# Side-chain swaps in a minibinder for a peptidyl-prolyl isomerase

The target is a peptidyl-prolyl cis-trans isomerase from Actinomycetes.

Target sequence: MATSGTVTFTLAMTGGDVTITGDRAKTPCTLNSFESLAEQKYFDGTKCHRLADSGMFMVQCGDPTGTGRGGPGYQFADELTGTETYPAGTVAMANSGPDTNGSQFFIVYGDTSLAPNYTVFGTVDAASLKVIEKMASEGHDDSWGDGTGKPKNAFEIKSVSSPRP

Starting binder: MELKESEVYFKGKLYKAKYTVEEKKDYKLYEFWLYDEDGDYIHSFTAIVYNDGRVSYPTGYKELKVEFR

Folding the sequences together gives this model.
């Protein structure tokens, strides 16, 4: 498993490209899993399934079932320092409790307060944030019952590529 | 952070919950994971509890209640 170097993933999405940049030294297992899933085309055809657009600003993706409960059939440990913050541009793993990372991840696009329970494995640039904001701009259906829901303008991940240096 | 366990009401139904709490200067920041009676993950959310006892959910959903048992 690679443990150093920068890796970049380009998600070709309905509304444009989102480029995630990660540092293998910080989260080697998380990036290895994401890269493996991308190589398997695991994310191809998946839609982002949960949007928070008030008080918290993030979109959650990476579940082929679209239910928020799907994953790749394995789980792995958190890679946390205990000091994580979640400013706009942060890419982090969703989970179902400690050490339950699967395939679901979220992208923060505005001011968001979360406890440091979610592995941060990448960042997106300003152009990518505009794509995320475009998805978020039409709101959600409140289907989770907590002020979050399925995006009304959900983007599909058509493919994930990782350009070689 | 220490993982704690409780039962909580969410949308009028009782769930098993695991949670963390982080002490801030003027409030406590809670993260909850909810599980059904079979232990299957259902939902997670954030709650902010201010020193005066007010509870806020960052997403603004005012009908959500956290009641410990």
């Amino acid at each position: 498993m690679a443990t150093s170097g920068t890796v970049t993933f380009t998600l070709a999405m309905t509304g444009g490209d989102v480029t995630i940049t990660g540092d293998r030294a910080k989260t080697p297992c998380t990036l290895n899993s994401f890269e493996s899933l991308a190589e398997q085309k695991y994310f191809d055809g998946t839609k982002c399934h949960r949007l928070a657009d008030s008080g918290m600003f993030m979109v959650q993706c990476g579940d082929p079932t679209g239910t928020g409960r799907g994953g790749p059939g394995y789980q792995f440990a958190d890679e946390l320092t205990g000091t994580e913050t979640y400013p706009a541009g942060t890419v982090a793993m969703a989970n179902s409790g400690p050490d339950t990372n699967g395939s679901q991840f979220f992208i923060v696009y505005g001011d968001t307060s979360l406890a440091p329970n979610y592995t941060v494995f990448g960042t997106v640039d300003a152009a990518s944030l505009k794509v995320i904001e475009k998805m978020a701009s039409e709101g959600h259906d409140d289907s989770w019952g907590d002020g979050t829901g399925k995006p009304k303008n959900a983007f599909e991940i058509k493919s994930v590529s990782s350009p070689r240096p | 952070m220490e993982l704690k366990e409780s039962e909580v009401y969410f949308k009028g139904k009782l769930y098993k919950a695991k949670y963390t709490v982080e002490e801030k200067k003027d409030y406590k920041l809670y993260e909850f994971w909810l599980y059904d009676e079979d232990g299957d993950y259902i939902h997670s959310f954030t709650a902010i509890v201010y020193n005066d006892g007010r509870v806020s959910y960052p997403t603004g959903y005012k009908e959500l209640k956290v009641e410990f048992r």

All structures and binding outcomes here are computed predictions, not measurements.

## Step 1: E31N and P58A

Binder Glu31, on strand 3, hydrogen-bonds to target Tyr118 and the Ala115 backbone and touches Leu114. Binder Pro58, in a loop, rests against target Met56. How would these swaps change engagement with the target?

Result: Predicted engagement weakens greatly, so the starting design remains the reference, the best design so far. No reliable pose emerges. Shorter, neutral asparagine may fail to reproduce glutamate's bonding, though either swap could be responsible.

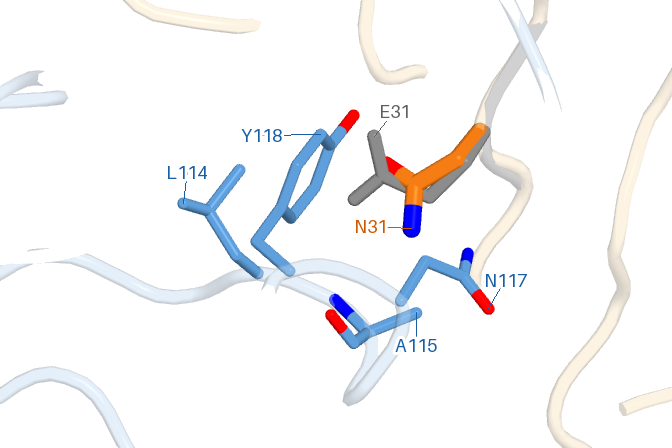
E31N laid onto the earlier design's pose, with the old side chain gray, the new one orange, and target Leu114, Ala115, Asn117 and Tyr118 blue. Here and below, any dashes link polar atoms that lie close in one sampled model; the text goes by what most predictions agree on, which may be fewer bonds.

## Step 2: Y35H and P58D

Binder Tyr35, on strand 3, hydrogen-bonds to the backbone of target Ser96, while binder Pro58 meets target Met56. What is the net effect of replacing both?

Result: A net loss in predicted binding, with the binder's placement uncertain. Histidine may fall short of the backbone, and charged aspartate may suit the greasy methionine poorly.

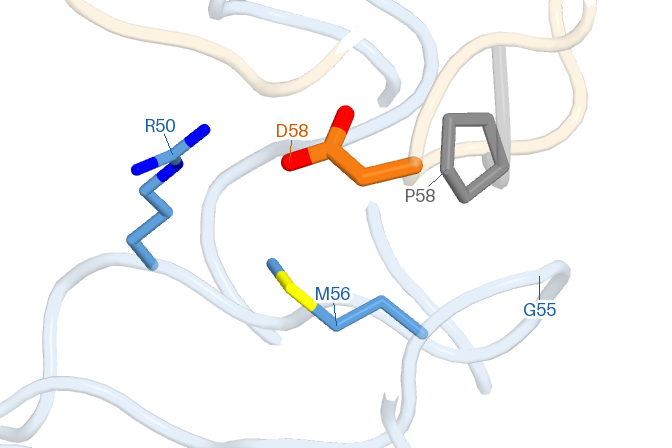
P58D beside target Arg50, Gly55 and Met56.

## Step 3: T59V

The binder's loop residue Thr59 touches target Met56, Gly147 and Thr148 and hydrogen-bonds to the Asp146 backbone. True or false: T59V would impair recognition of the target?

Result: True, modelled recognition is severely impaired, and no dependable pose is found. Valine is nearly the same size but has a methyl in place of the hydroxyl, suggesting that the hydrogen bond matters.

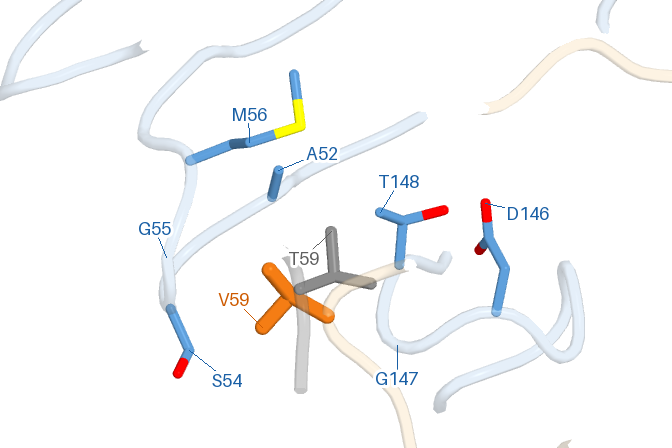
T59V laid onto the earlier design's pose, with target Met56, Asp146, Gly147 and Thr148.

## Step 4: E22F and L29I

Binder Glu22, on strand 2, only grazes target Ala115 and Pro116. Binder Leu29, on strand 3, lies against target Leu114 and Ala115. Could you say whether these swaps improve affinity?

Result: Yes, predicted affinity improves, and this variant becomes the reference. Phe22 settles against target Ala115 and Pro116, while Ile29 keeps leucine's partners. Binder Met1 trades target Ala115 for Asn117. An aromatic ring probably suits this nonpolar patch better than a carboxylate, but neither swap is tested alone.

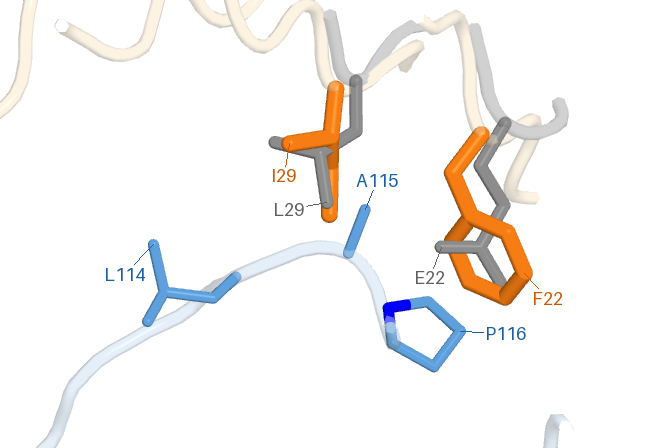
L29I and E22F with target Leu114, Ala115 and Pro116.

## Step 5: L3V and E63N

Both binder positions lie in loops. Leu3 touches target Pro98, and Glu63 has no lasting target contact. How would the pair alter engagement?

Result: Engagement is predicted to strengthen, and both swaps join the reference. Val3 still touches target Pro98, Asn63 has no steady partner, and binder Met1 loses target Asn117. These contacts do not explain the gain.

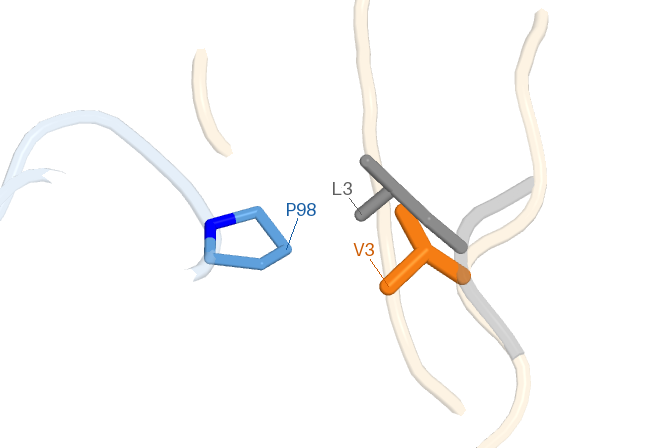
L3V next to target Pro98.

## Step 6: Y61S

The binder's loop residue Tyr61 touches target Gly145 and Asp146 in the starting design but has no steady contact in the reference. What is the net effect of serine here?

Result: A net gain in computed binding, so Y61S is carried forward. Ser61 sits against target Asp146, binder Lys11 regains target Gly145, and binder Pro58 forms a backbone-to-backbone hydrogen bond with target Met56. Binder Glu31 loses a bond to target Asn117. Removing a bulky ring may let the loop fit more closely.

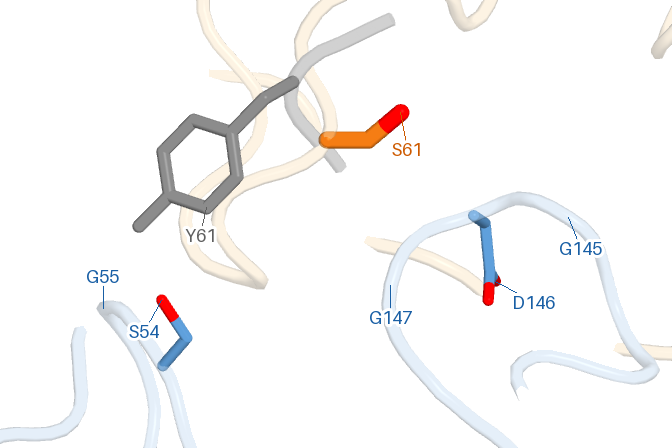
Y61S with target Ser54, Gly55, Gly145, Asp146 and Gly147.

## Step 7: P58A

Binder Pro58 now both packs against target Met56 and bonds to its backbone. True or false: alanine here would impair recognition?

Result: True, predicted recognition suffers, and the reference stands. Ala58 keeps the backbone bond, but neither it nor binder Thr59 packs against target Met56. Proline's ring probably supplies nonpolar surface and holds the loop in shape.

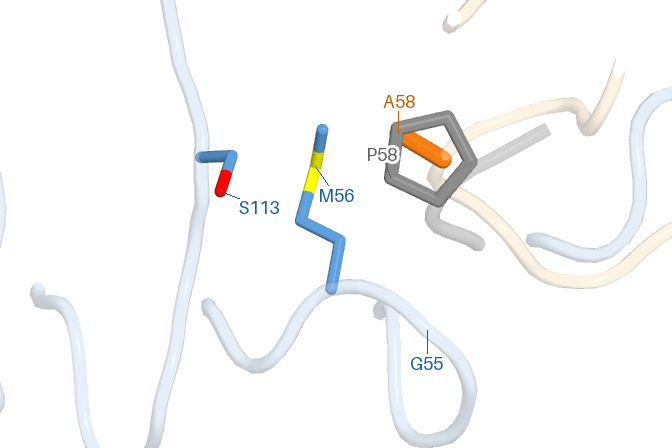
P58A near target Gly55, Met56 and Ser113.

## Step 8: I42L and H43Y

On binder strand 4, Ile42 and His43 both touch target Trp144, and His43 hydrogen-bonds to target Arg50 and Asp146. Would you expect these swaps to improve affinity?

Result: No, modelled affinity drops. Leu42 merely brushes target Arg69, Tyr43 has no steady partner, and binder Phe10 and Lys11 lose their packing against target Asp146 and Gly145, respectively. Tyrosine may be too large to replace histidine between the charged residues, though leucine's different branching could also contribute.

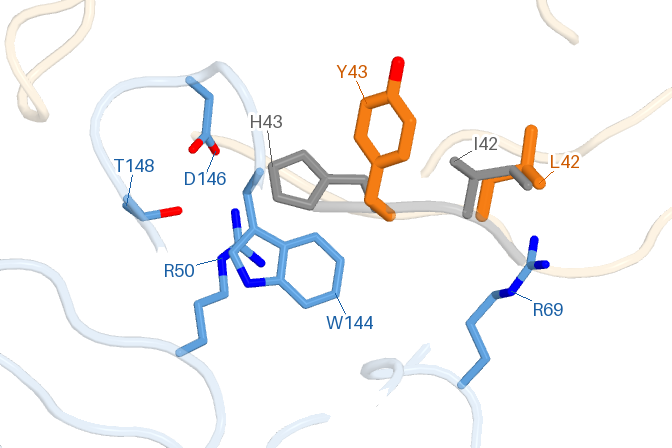
H43Y and I42L with target Arg50, Arg69, Trp144 and Asp146.

## Step 9: E31N and S44M

Binder Glu31 bonds to target Ala115 and Tyr118. Binder Ser44, on strand 4, bonds through its backbone to target Arg50. What is the net effect of these swaps?

Result: A net loss in predicted binding. Asn31 holds target Tyr118 but loses Ala115, while Met44 keeps the backbone bond and reaches target Tyr118. The added packing may not make up for shortening the glutamate.

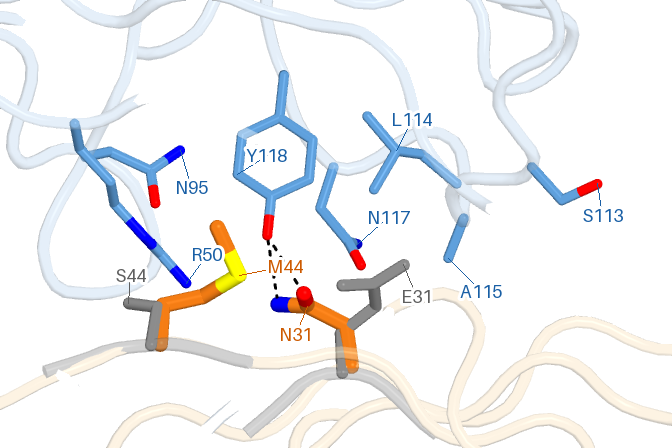
E31N and S44M with target Arg50, Ala115 and Tyr118.

## Step 10: E31N and V66I

Binder Glu31 links target Ala115 and Tyr118, whereas binder Val66, on strand 6, has no regular target contact. How would this combination change engagement?

Result: Computed engagement weakens. This time Asn31 bonds to target Asn117 and the Ala115 backbone but loses Tyr118, and Ile66 finds no steady partner. Binder Phe10 and Lys11 also lose contacts. Taken with step 9, this suggests that asparagine is too short to hold both of glutamate's partners.

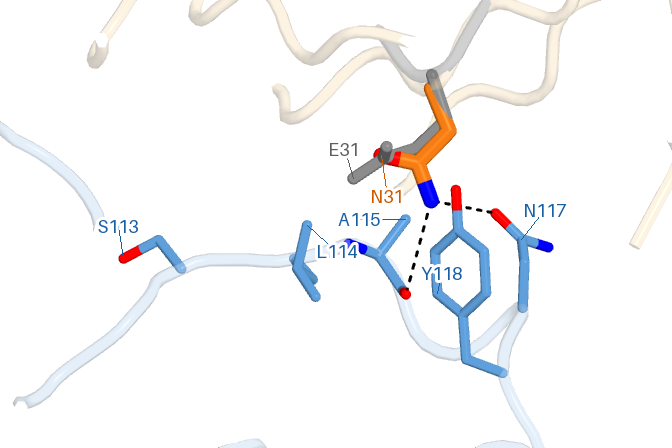
E31N among target Ala115, Asn117 and Tyr118.

## Step 11: F22L and E31L

Binder Phe22 covers target Ala115 and Pro116, beside the bonds from binder Glu31 to target Ala115 and Tyr118. True or false: leucine at both positions would impair recognition?

Result: True, predicted recognition falls sharply, with no convincing pose. Leucine's side chain cannot hydrogen-bond and offers less surface than phenylalanine, so both swaps may loosen the same patch.

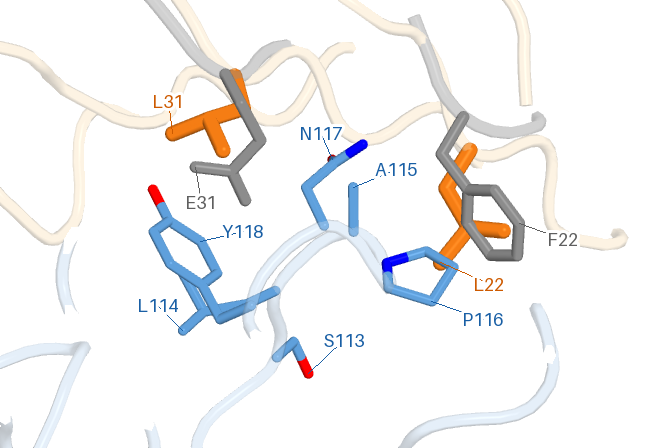
E31L and F22L with target Ala115, Pro116 and Tyr118.

## Step 12: E31I and Y35I

Binder Glu31 bonds to target Ala115 and Tyr118, and binder Tyr35 to target Ser96. Can you tell whether isoleucine at both sites improves affinity?

Result: Predicted affinity drops steeply. Ile31 touches target Ala115, Asn117 and Tyr118 without hydrogen bonds, and Ile35 makes no lasting contact. Binder Trp33 also loses its packing against target Asn95. Nonpolar contact seems a poor substitute for this strand's polar bonds.

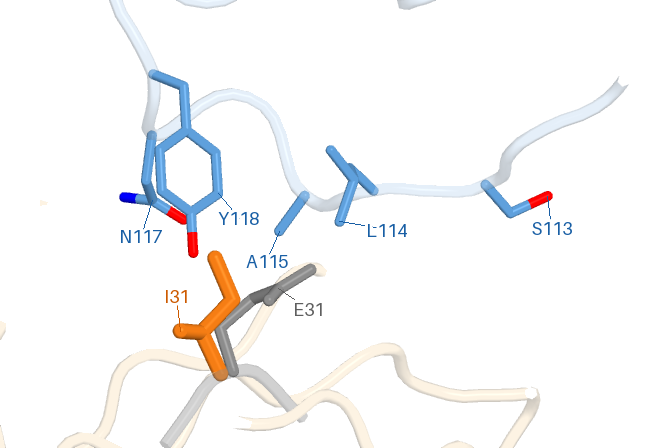
E31I facing target Ala115, Asn117 and Tyr118.

## Step 13: Y41S and T59F

The binder's loop residue Tyr41 touches target Ser96. Binder Thr59 bonds to the target Asp146 backbone amid Met56, Gly147 and Thr148. How would these swaps affect engagement?

Result: Modelled engagement becomes much weaker. Ser41 still touches target Ser96. Phe59 meets target Ala52, Met56, Met58 and Thr148 but lacks the hydrogen bond, and contacts shift elsewhere. As in step 3, losing the hydroxyl is a plausible cause, although Y41S may share the blame.

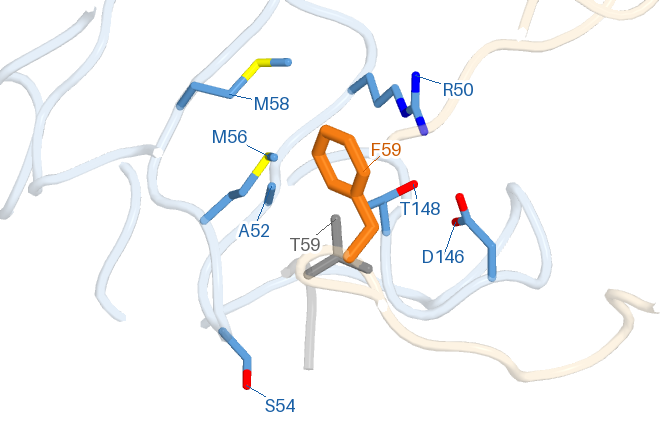
T59F with target Ala52, Met56, Met58, Asp146 and Thr148.

## Step 14: Y41F and P58E

Binder Tyr41 rests on target Ser96, and binder Pro58 on target Met56. What is the net effect of this pair on binding?

Result: A net loss is predicted. Both new residues keep the old contacts, but binder Lys11 loses its bond to target Trp144, and binder Ile42 and Trp33 part from target Trp144 and Pro98, respectively. Other contacts form, so the cause is unclear, though the loop may miss proline's rigidity.

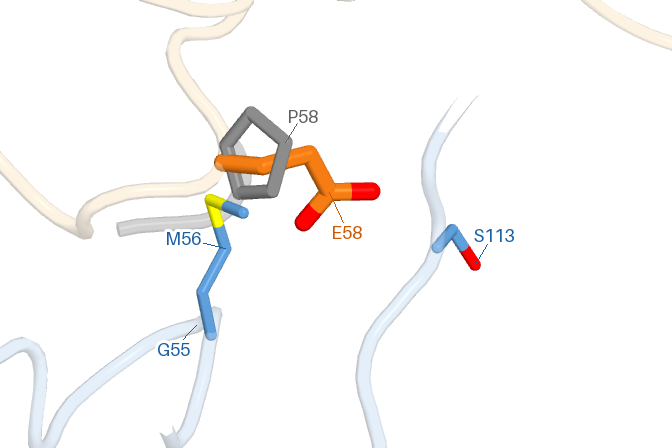
P58E beside target Gly55, Met56 and Ser113.

## Step 15: K11D and I29V

The binder's loop residue Lys11 lies along target Trp144 and Gly145, bonding to the Trp144 backbone. Binder Ile29 touches target Leu114 and Ala115. True or false: these swaps would impair recognition?

Result: True, computed recognition declines. Asp11 has no steady contact, Val29 only skims target Ser113 and Ala115, and binder Ile42 loses target Trp144. Both replacements may be too short, and aspartate may also be repelled by target Asp146.

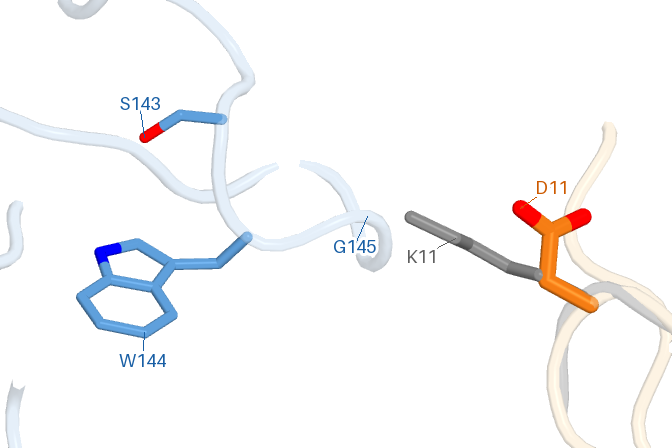
K11D near target Ser143, Trp144 and Gly145.

## Step 16: F10L and E31L

Binder Phe10, on strand 1, touches target Asp146, while binder Glu31 bonds to target Ala115 and Tyr118. Could you say whether these leucines improve affinity?

Result: No, predicted affinity is far lower, and the binder cannot be placed reliably. The resemblance to step 11 points to the loss of glutamate's hydrogen bonds, though E31L is never tested alone.

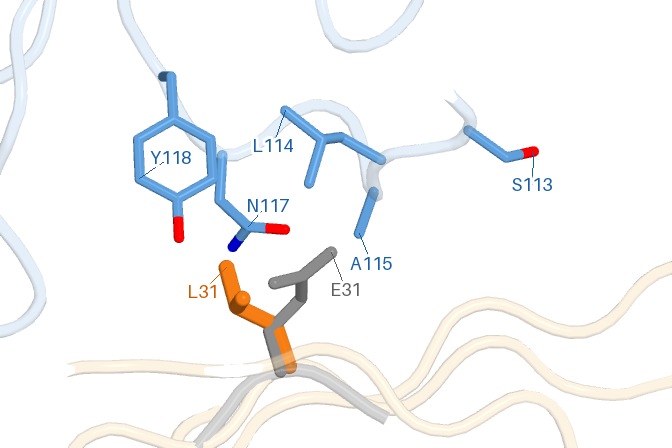
E31L with target Leu114, Ala115, Asn117 and Tyr118.

## Step 17: S61A

Binder Ser61 sits against target Asp146. How would removing its hydroxyl change engagement?

Result: Predicted engagement is about the same, and the reference keeps serine. Ala61 still touches target Asp146. Binder Glu31 gains a bond to target Asn117, while binder Ile29 and Trp33 lose some packing. Small size seems to matter more here than the hydroxyl.

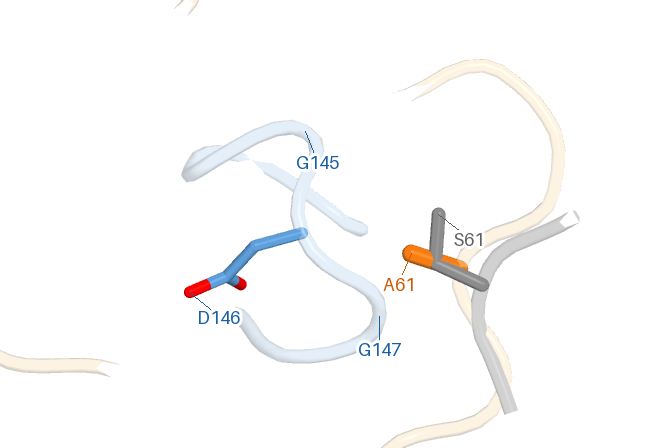
S61A with target Gly145, Asp146 and Gly147.

## The final design

The best design comes from step 6 and carries L3V, E22F, L29I, Y61S and E63N. Its interface is modelled with confidence, and it is predicted to bind far better than the starting binder.

Final binder: MEVKESEVYFKGKLYKAKYTVFEKKDYKIYEFWLYDEDGDYIHSFTAIVYNDGRVSYPTGSKNLKVEFR

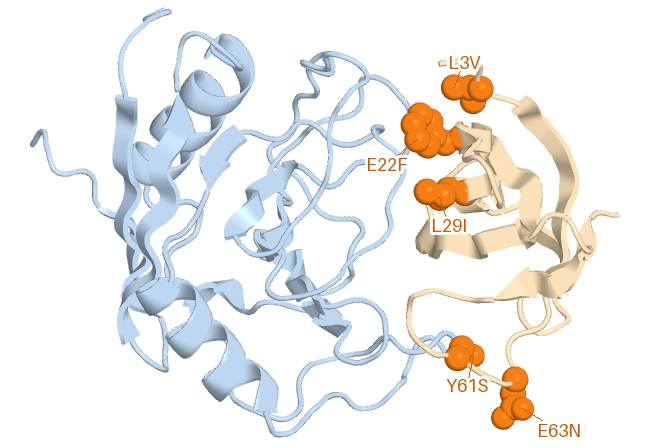
The final complex, with the target pale blue, the binder pale orange, and side chains that differ from the start as orange spheres.

## What this target wants from a binder

The predictions favor well-placed hydrogen bonds. Binder Thr59, bonded to the target Asp146 backbone, is the clearest case, since even valine is very costly. Binder Glu31 spans target Ala115 and Tyr118, and every variant replacing it fares worse, although each carries a second swap. The best design also keeps Trp33 along target Asn95 to Pro98, Tyr35 at target Ser96, His43 between target Arg50 and Asp146, and Lys11 and Ile42 against target Trp144. Trp33 is never varied, and the others change only in pairs.

Around these, the predictions favor nonpolar Phe22 and Ile29 together over target Leu114 to Pro116, proline at binder position 58 against target Met56, and a small serine or alanine at binder position 61. They argue against shorter or nonpolar replacements for binder Glu31, nonpolar residues at position 59, giving up proline at 58, and a bulky tyrosine at 61.